The target is a bacterial peroxiredoxin.

Target sequence: MEKWVLQVMTGENWEHVLMMVKQNLERVDLKVVALGKAVVPLFAPGKVRQAMEEAVANGLNLEICTVSMEGAGLSGAELPKGATAQPGLVAISEARQQGYTYFVVA

Starting binder sequence: MSKERLINLLDLLEDALSQMVQVLEAFTNDVIKNGNITPESIKETREKIEAYLDFIRMFEKYLIREMKKQ

The predicted pose of the binder on its target:
């Protein structure tokens, strides 16, 4: 089974990410790491948060960059259901060491 | 921070920078091969590069923070 770690850096990328998740989650071990401005839509009620919570329920690993949350004033905010938080660079580096192919969704 | 962790983070930085260069190469090749240069294609390429710049700044901030711990 292929293993992908997707780095998501801006809010504009979420539609593309959601399409990739929908098409590949059953075939690929998927991790998504949200960082930079991309973290913000995950903490607002809406389509992005809801879709990502559904994807996590179906096996997606969602990690949210704590450094980015801090910069956005979201420290201590409630994470999307089933998501985890750590420095995004650590999450990506650890995934690469575990054999995940690194993609930047830009 | 361990030496192994630092080496792995620097390797990640190199990969991210390489992918940023690939964005510029793809844009340049599209211009050369197809004459595809429009305000939209320039804007899209610029926005991708700016996102990588923001990532590099975050990388710097994270490393400085870690160095201050030890």
């Amino acid at each position: 089974m292929e293993k992908w770690v997707l780095q998501v850096m801006t809010g504009e990328n979420w539609e593309h990410v959601l399409m990739m998740v929908k098409q590949n989650l059953e075939r690929v071990d998927l991790k998504v790491v949200a960082l930079g401005k991309a973290v913000v839509p995950l903490f607002a009620p809406g389509k992005v948060r809801q879709a990502m919570e559904e994807a996590v329920a179906n096996g997606l690993n969602l990690e949210i960059c704590t450094v980015s949350m801090e910069g956005a004033g979201l420290s201590g905010a409630e994470l999307p259901k089933g998501a985890t938080a750590q420095p995004g660079l650590v999450a990506i580096s650890e995934a690469r060491q575990q054999g995940y192919t690194y993609f930047v969704v830009a | 921070m361990s030496k192994e962790r630092l080496i792995n983070l620097l390797d990640l930085l190199e990969d991210a920078l390489s992918q940023m260069v690939q964005v510029l190469e793809a844009f340049t090749n599209d211009v050369i091969k197809n004459g595809n240069i429009t305000p939209e294609s320039i804007k899209e390429t610029r926005e991708k590069i700016e996102a990588y710049l923001d990532f590099i700044r975050m990388f710097e901030k994270y490393l400085i923070r870690e160095m201050k711990k030890q």

All structures and effects on binding described here are computational predictions, not measurements.

## Variant 1: D11S and A16V

What happens when the starting binder takes D11S and A16V together in its first helix? The pair is predicted to impair binding. Originally, D11 forms a salt bridge with target R96, and A16 only grazes target Y102. Serine gives up the charge and valine adds branched bulk, so either could be responsible. The variant cannot be placed reliably on the target, leaving its new contacts unknown. The starting design remains the running best.

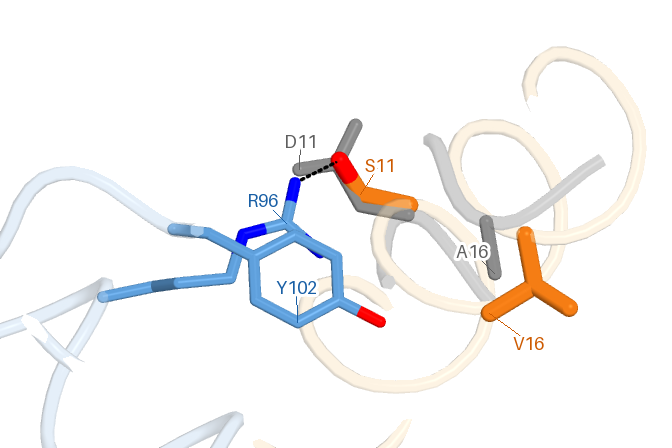
Binder D11S and A16V near target R96 and Y102, with old side chains in gray, new ones in orange and target residues in blue. Throughout, dashed lines are the polar contacts of just the one model drawn; the text counts only contacts that most of the models share.

## Variant 2: D30E and R65K

How does the binder respond to D30E and R65K, which both preserve charge? Predicted affinity is about the same. Position 30, in the first helix, has no lasting target contact with either side chain. In the second helix, R65 forms a salt bridge with target E70 that the shorter lysine does not keep. Binder Q19 also loses target Y102, and binder Y62 loses target P87. These contacts appear dispensable here, and neither substitution is carried forward.

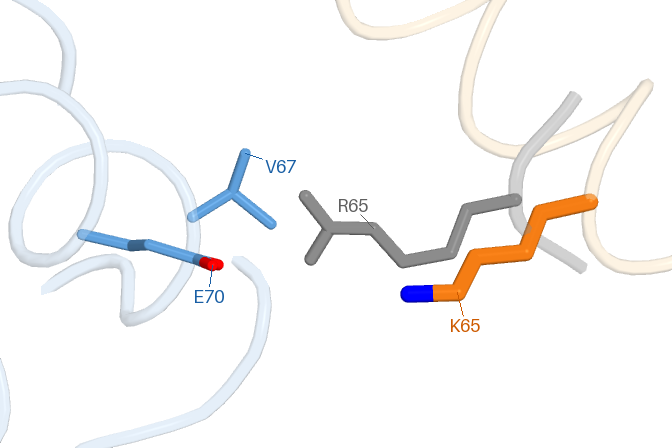
Binder R65K with target V67 and E70.

## Variant 3: E47R

What does reversing a charge in the second helix with E47R do? Predicted affinity increases. Binder E47 sits close to target E12, placing negative charges side by side, whereas R47 forms a salt bridge with it. Turning repulsion into attraction probably explains the gain, which comes even though binder Q19 loses its packing against target Y102. This variant becomes the running best.

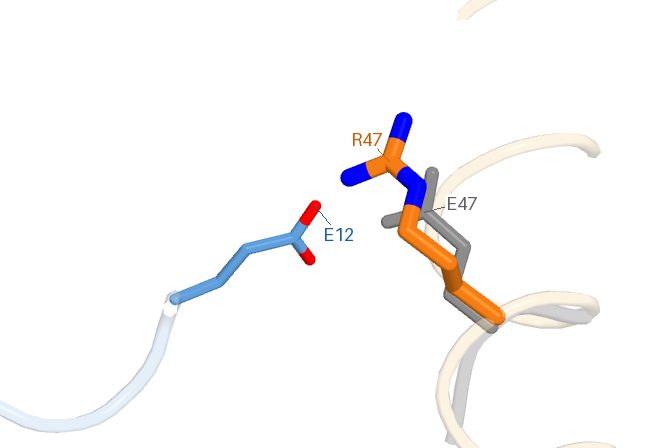
Binder E47R with target E12.

## Variant 4: M58F

How does an aromatic ring fare further along the second helix, with M58F? It comes out far ahead in the prediction. Methionine packs against target L35, while phenylalanine reaches target M9 and L89 as well. A broad, rigid ring plausibly fills this hydrophobic patch better than a thin, flexible chain.

Elsewhere, binder Q19 picks up target F103, binder Y62 picks up target V67, and binder R47 hydrogen-bonds to the backbone of target A106. The running best now carries E47R and M58F.

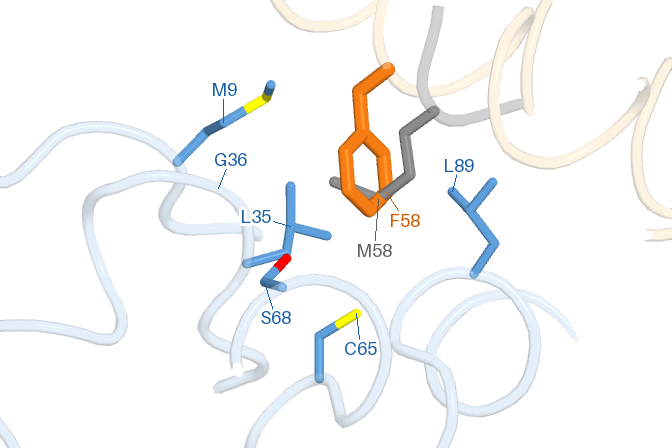
Binder M58F with target M9, L35, G36, C65, S68 and L89.

## Variant 5: Q19K

What follows when Q19K replaces an amide with an amine in the first helix? Predicted affinity is lower. Binder Q19 hydrogen-bonds to the backbone of target Y102 and V104 and packs against F103 and V104. Lysine bonds to and packs against Y102 alone. Glutamine can both donate and accept hydrogen bonds, which likely suits this exposed strand better than lysine, which can only donate.

Binder R5 gains target V90, but binder A16 loses target Y102, and binder K48 and Y52 lose target A106. Q19 stays.

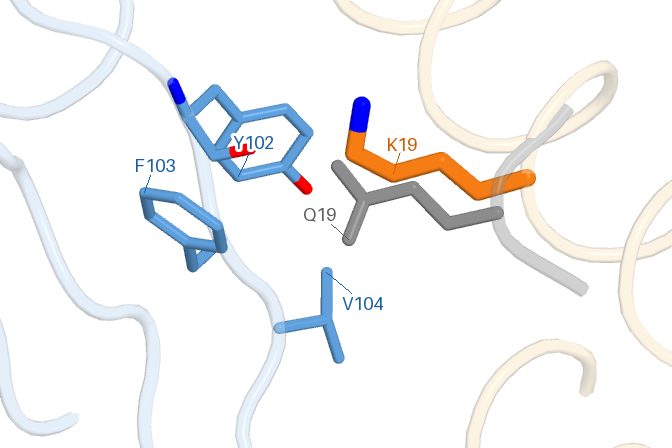
Binder Q19K with target Y102, F103 and V104.

## Variant 6: A51I and Y52F

What is the effect of A51I and Y52F, neighbors in the second helix? Together they are predicted to improve binding. Binder A51 touches only target A106, while isoleucine extends to target M9 and T10 too. At position 52, phenylalanine keeps tyrosine's packing against target V104 and A106 without the hydroxyl. Fuller nonpolar packing is a reasonable explanation, though neither substitution is tested alone. Both join E47R and M58F in the running best.

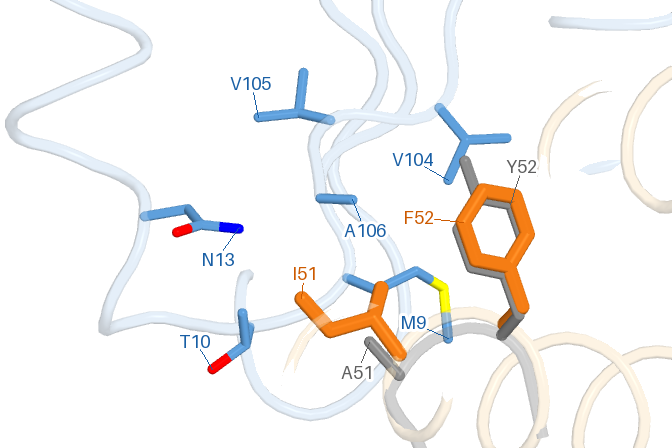
Binder A51I and Y52F with target M9, T10, N13, V104, V105 and A106.

## Variant 7: F58Q

How does a polar side chain do at position 58, with F58Q? Predicted affinity decreases. In the running best, F58 packs against target L35 and L89, and glutamine trades this for a hydrogen bond to target S68. Binder Y62 shifts from target V67 to V90, and binder F52 loses target A106. Together with M58F, this suggests that covering the hydrophobic patch is worth more than a polar bond beside it. F58 is retained.

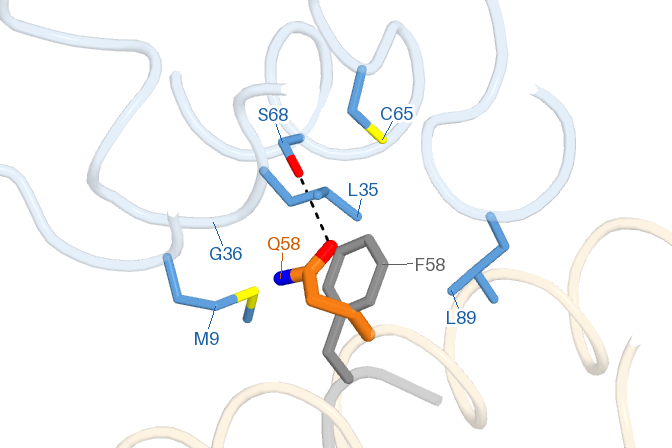
Binder F58Q with target M9, L35, G36, C65, S68 and L89.

## Variant 8: L12R

What does L12R do in the first helix? Predicted affinity falls sharply. Binder L12 nestles among target I92, S93, R96 and Y102. The arginine variant has no trustworthy pose, so its contacts cannot be read. A likely cause is that it forces a positive charge into a largely nonpolar site next to the target's own positive R96. The running best keeps L12.

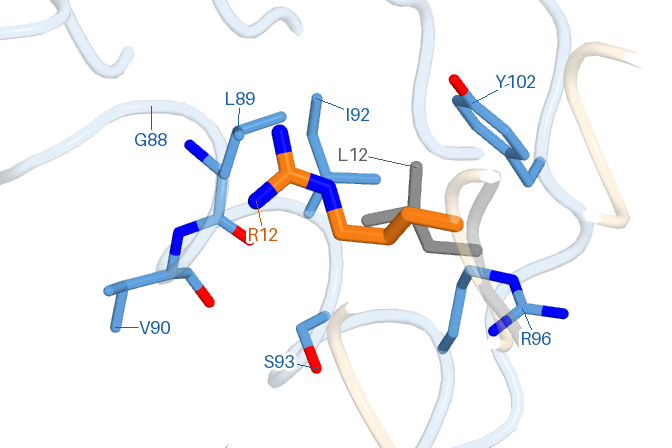
Binder L12R, laid onto the earlier design's pose, with target G88, L89, V90, I92, S93, R96 and Y102.

## Variant 9: N8Y

How does N8Y play out one helical turn earlier? This variant comes out far behind in the prediction. Binder N8 rests against target Q97, but with tyrosine the binder adopts a different pose, in which Y8 packs against target G11 and E12. The large ring may fit the original site poorly, although the contacts do not establish why the binder moves. The substitution is dropped.

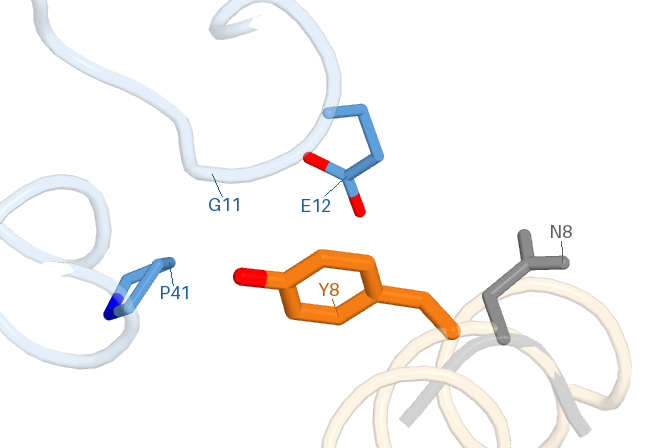
Binder N8Y with target G11, E12 and P41, with the old binder laid onto the new pose.

## Variant 10: N8Q

And what about N8Q at the same position? The prediction is essentially level with the running best. Glutamine packs against target Q97 just as asparagine does, while binder Q19 loses its packing against target V104. The site seems to accommodate a slightly longer amide without rewarding it, so N8 stays.

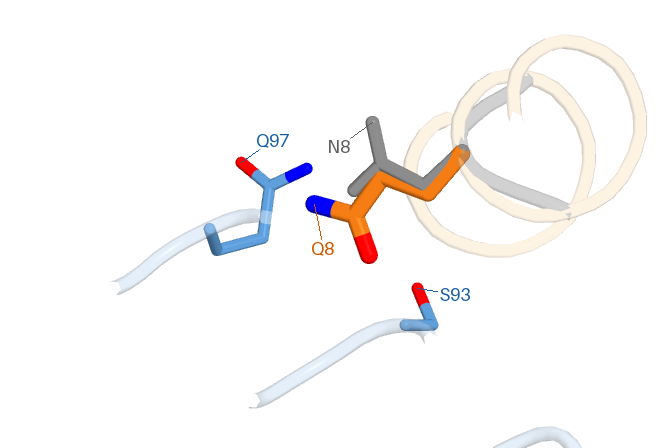
Binder N8Q with target S93 and Q97.

## Variant 11: F55V

What comes of shrinking a second-helix side chain with F55V? Predicted affinity barely moves. Binder F55 packs against target Q7, M9 and L89, whereas valine keeps M9 and picks up V104. Binder F58 gains target C65, and binder D11 forms a salt bridge with target R96. Meanwhile, binder L12 loses target R96 and binder Q19 loses packing against target V104. These adjustments may offset the missing ring. The running best keeps F55.

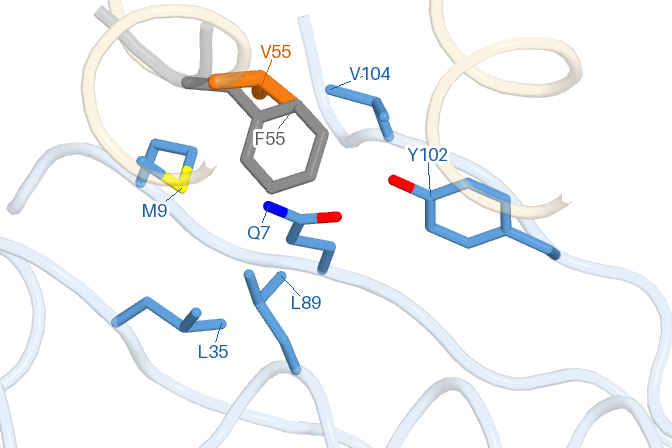
Binder F55V with target Q7, M9, L35, L89, Y102 and V104.

## Variant 12: L12M

How does position 12 respond to L12M? Predicted binding holds steady. Methionine retains leucine's contacts with target I92, S93, R96 and Y102 and adds L89, while binder D11 forms a salt bridge with target R96. The extra contacts bring no clear benefit, so L12 stays. Set beside L12R, the result suggests that this site needs nonpolar character more than leucine's exact shape.

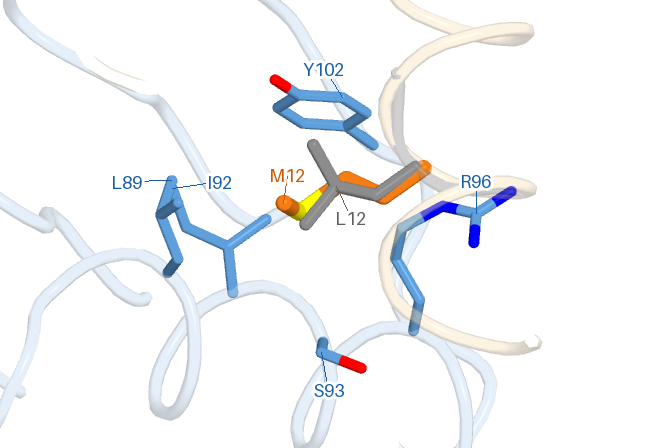
Binder L12M with target L89, I92, S93, R96 and Y102.

## Variant 13: F59W

What does a larger ring do in the second helix, with F59W? Predicted affinity is effectively unchanged. Both phenylalanine and tryptophan pack against target L89, and binder L12 exchanges its contact with target R96 for L89. The bigger ring finds no new partner, which may be why it adds little. F59 remains.

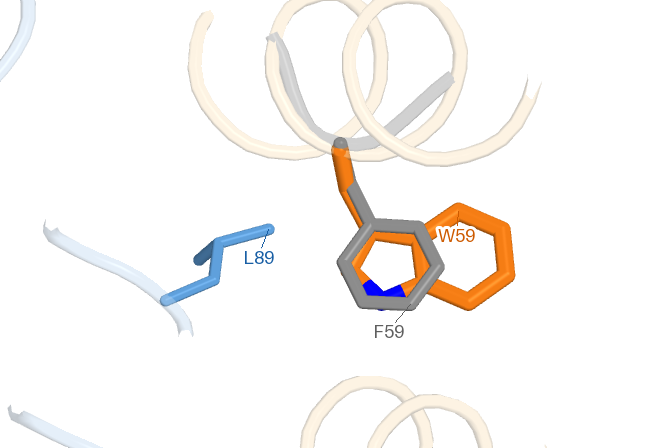
Binder F59W with target L89.

## Variant 14: N8D and D15E

What happens with N8D and D15E together in the first helix? The variant roughly ties the running best in the prediction. D8 hydrogen-bonds to target Q97, where asparagine simply packs. E15 still touches target Y102 but loses the packing and salt bridge that D15 has with target R96. Binder L12 also loses target R96, and binder Q19 loses packing against target F103 and V104. Gains and losses might cancel, or each may be minor. Neither substitution is kept.

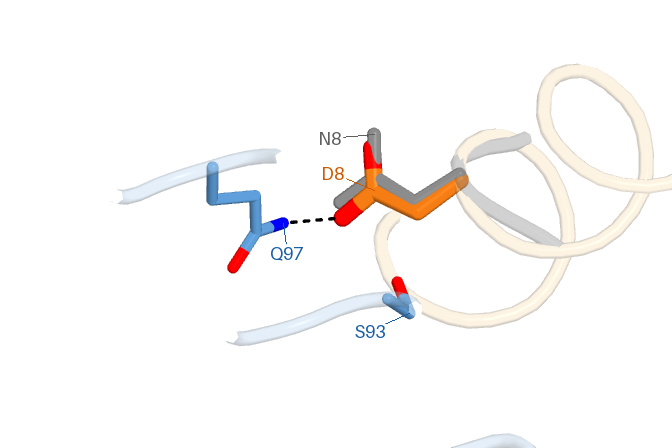
Binder N8D with target S93 and Q97.

## Variant 15: K48R

Does it matter which basic residue sits at position 48, as tested by K48R? The prediction shows no real difference. Lysine and arginine both pack against target A106 from the second helix. With the same charge and the same partner, the larger head group apparently has little to add. K48 is retained.

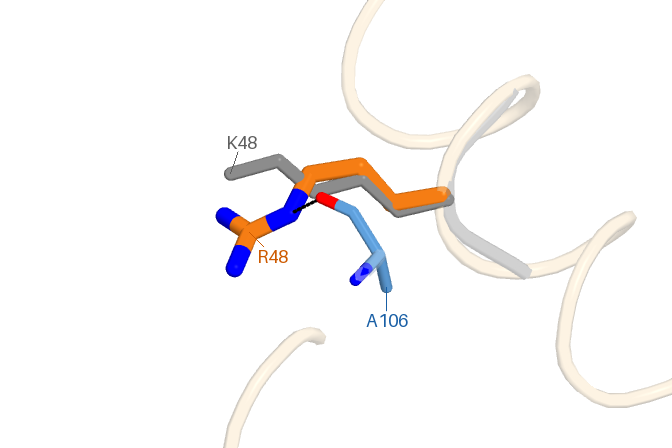
Binder K48R with target A106.

## Variant 16: F52M

How does a flexible chain compare with a ring in F52M? The substitution is predicted to impair binding. Binder F52 spans target V104 and A106, while methionine holds only V104. Binder R47 gains a hydrogen bond to target N13, apparently not enough to compensate. Since tyrosine also reaches both V104 and A106 in an earlier running best, a ring seems better shaped for this end of the target chain. F52 stays.

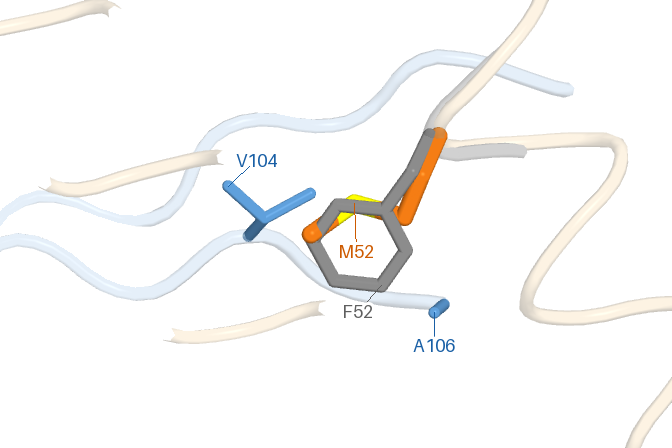
Binder F52M with target V104 and A106.

## Variant 17: N8D and T28I

What results from pairing N8D with T28I, also in the first helix? Predicted affinity stays about where it was. D8 again replaces packing against target Q97 with a hydrogen bond, and neither threonine nor isoleucine at position 28 holds a target contact. With D15 intact this time, the result suggests that the new bond is worth little. Neither substitution is carried forward.

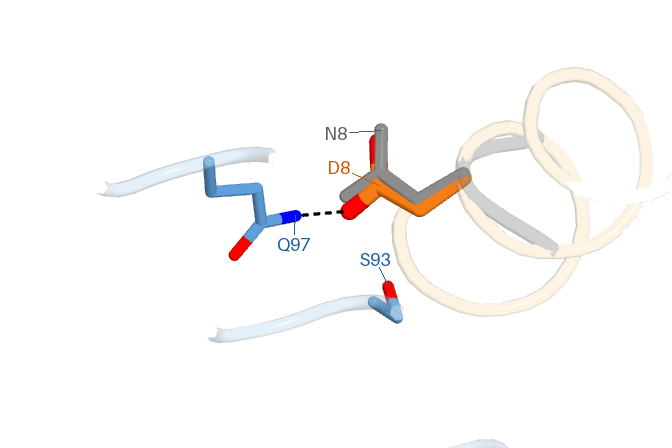
Binder N8D with target S93 and Q97.

## What this target wants

The overall best is variant 6, carrying E47R, A51I, Y52F and M58F. Its interface is modelled with confidence, and its predicted affinity is far higher than that of the starting design.

Final binder sequence: MSKERLINLLDLLEDALSQMVQVLEAFTNDVIKNGNITPESIKETRRKIEIFLDFIRFFEKYLIREMKKQ

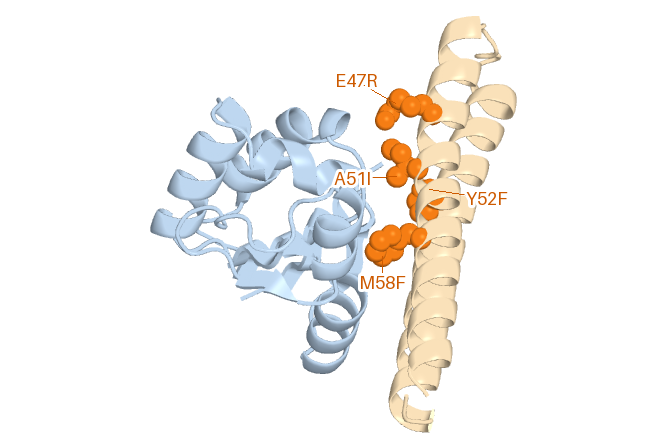
The whole final complex, with the target in pale blue, the binder in pale orange and side chains that differ from the start as orange spheres.

The predictions favor a second helix that covers the target's nonpolar surface. The clearest gain comes from phenylalanine at binder position 58, against target L35 and L89. Binder I51 and F52, favored as a pair, cover target M9, T10, V104 and A106. Nearby, position 55 accepts phenylalanine or valine, and position 59 phenylalanine or tryptophan. Arginine is preferred to glutamate at position 47, near target E12, although their salt bridge does not persist in the final model.

On the binder's first helix, the predictions favor leucine or methionine at position 12, against target I92 and Y102, and glutamine at 19 to bond with the backbone of target Y102 and V104. Position 8, beside target Q97, tolerates modest polar side chains.

The predictions argue against arginine at binder position 12, tyrosine at 8, lysine at 19, methionine at 52, glutamine at 58, and D11S combined with A16V. An extra hydrogen bond or contact often changes little, and the modelled gains seem to come from fuller hydrophobic packing and relief of a charge clash.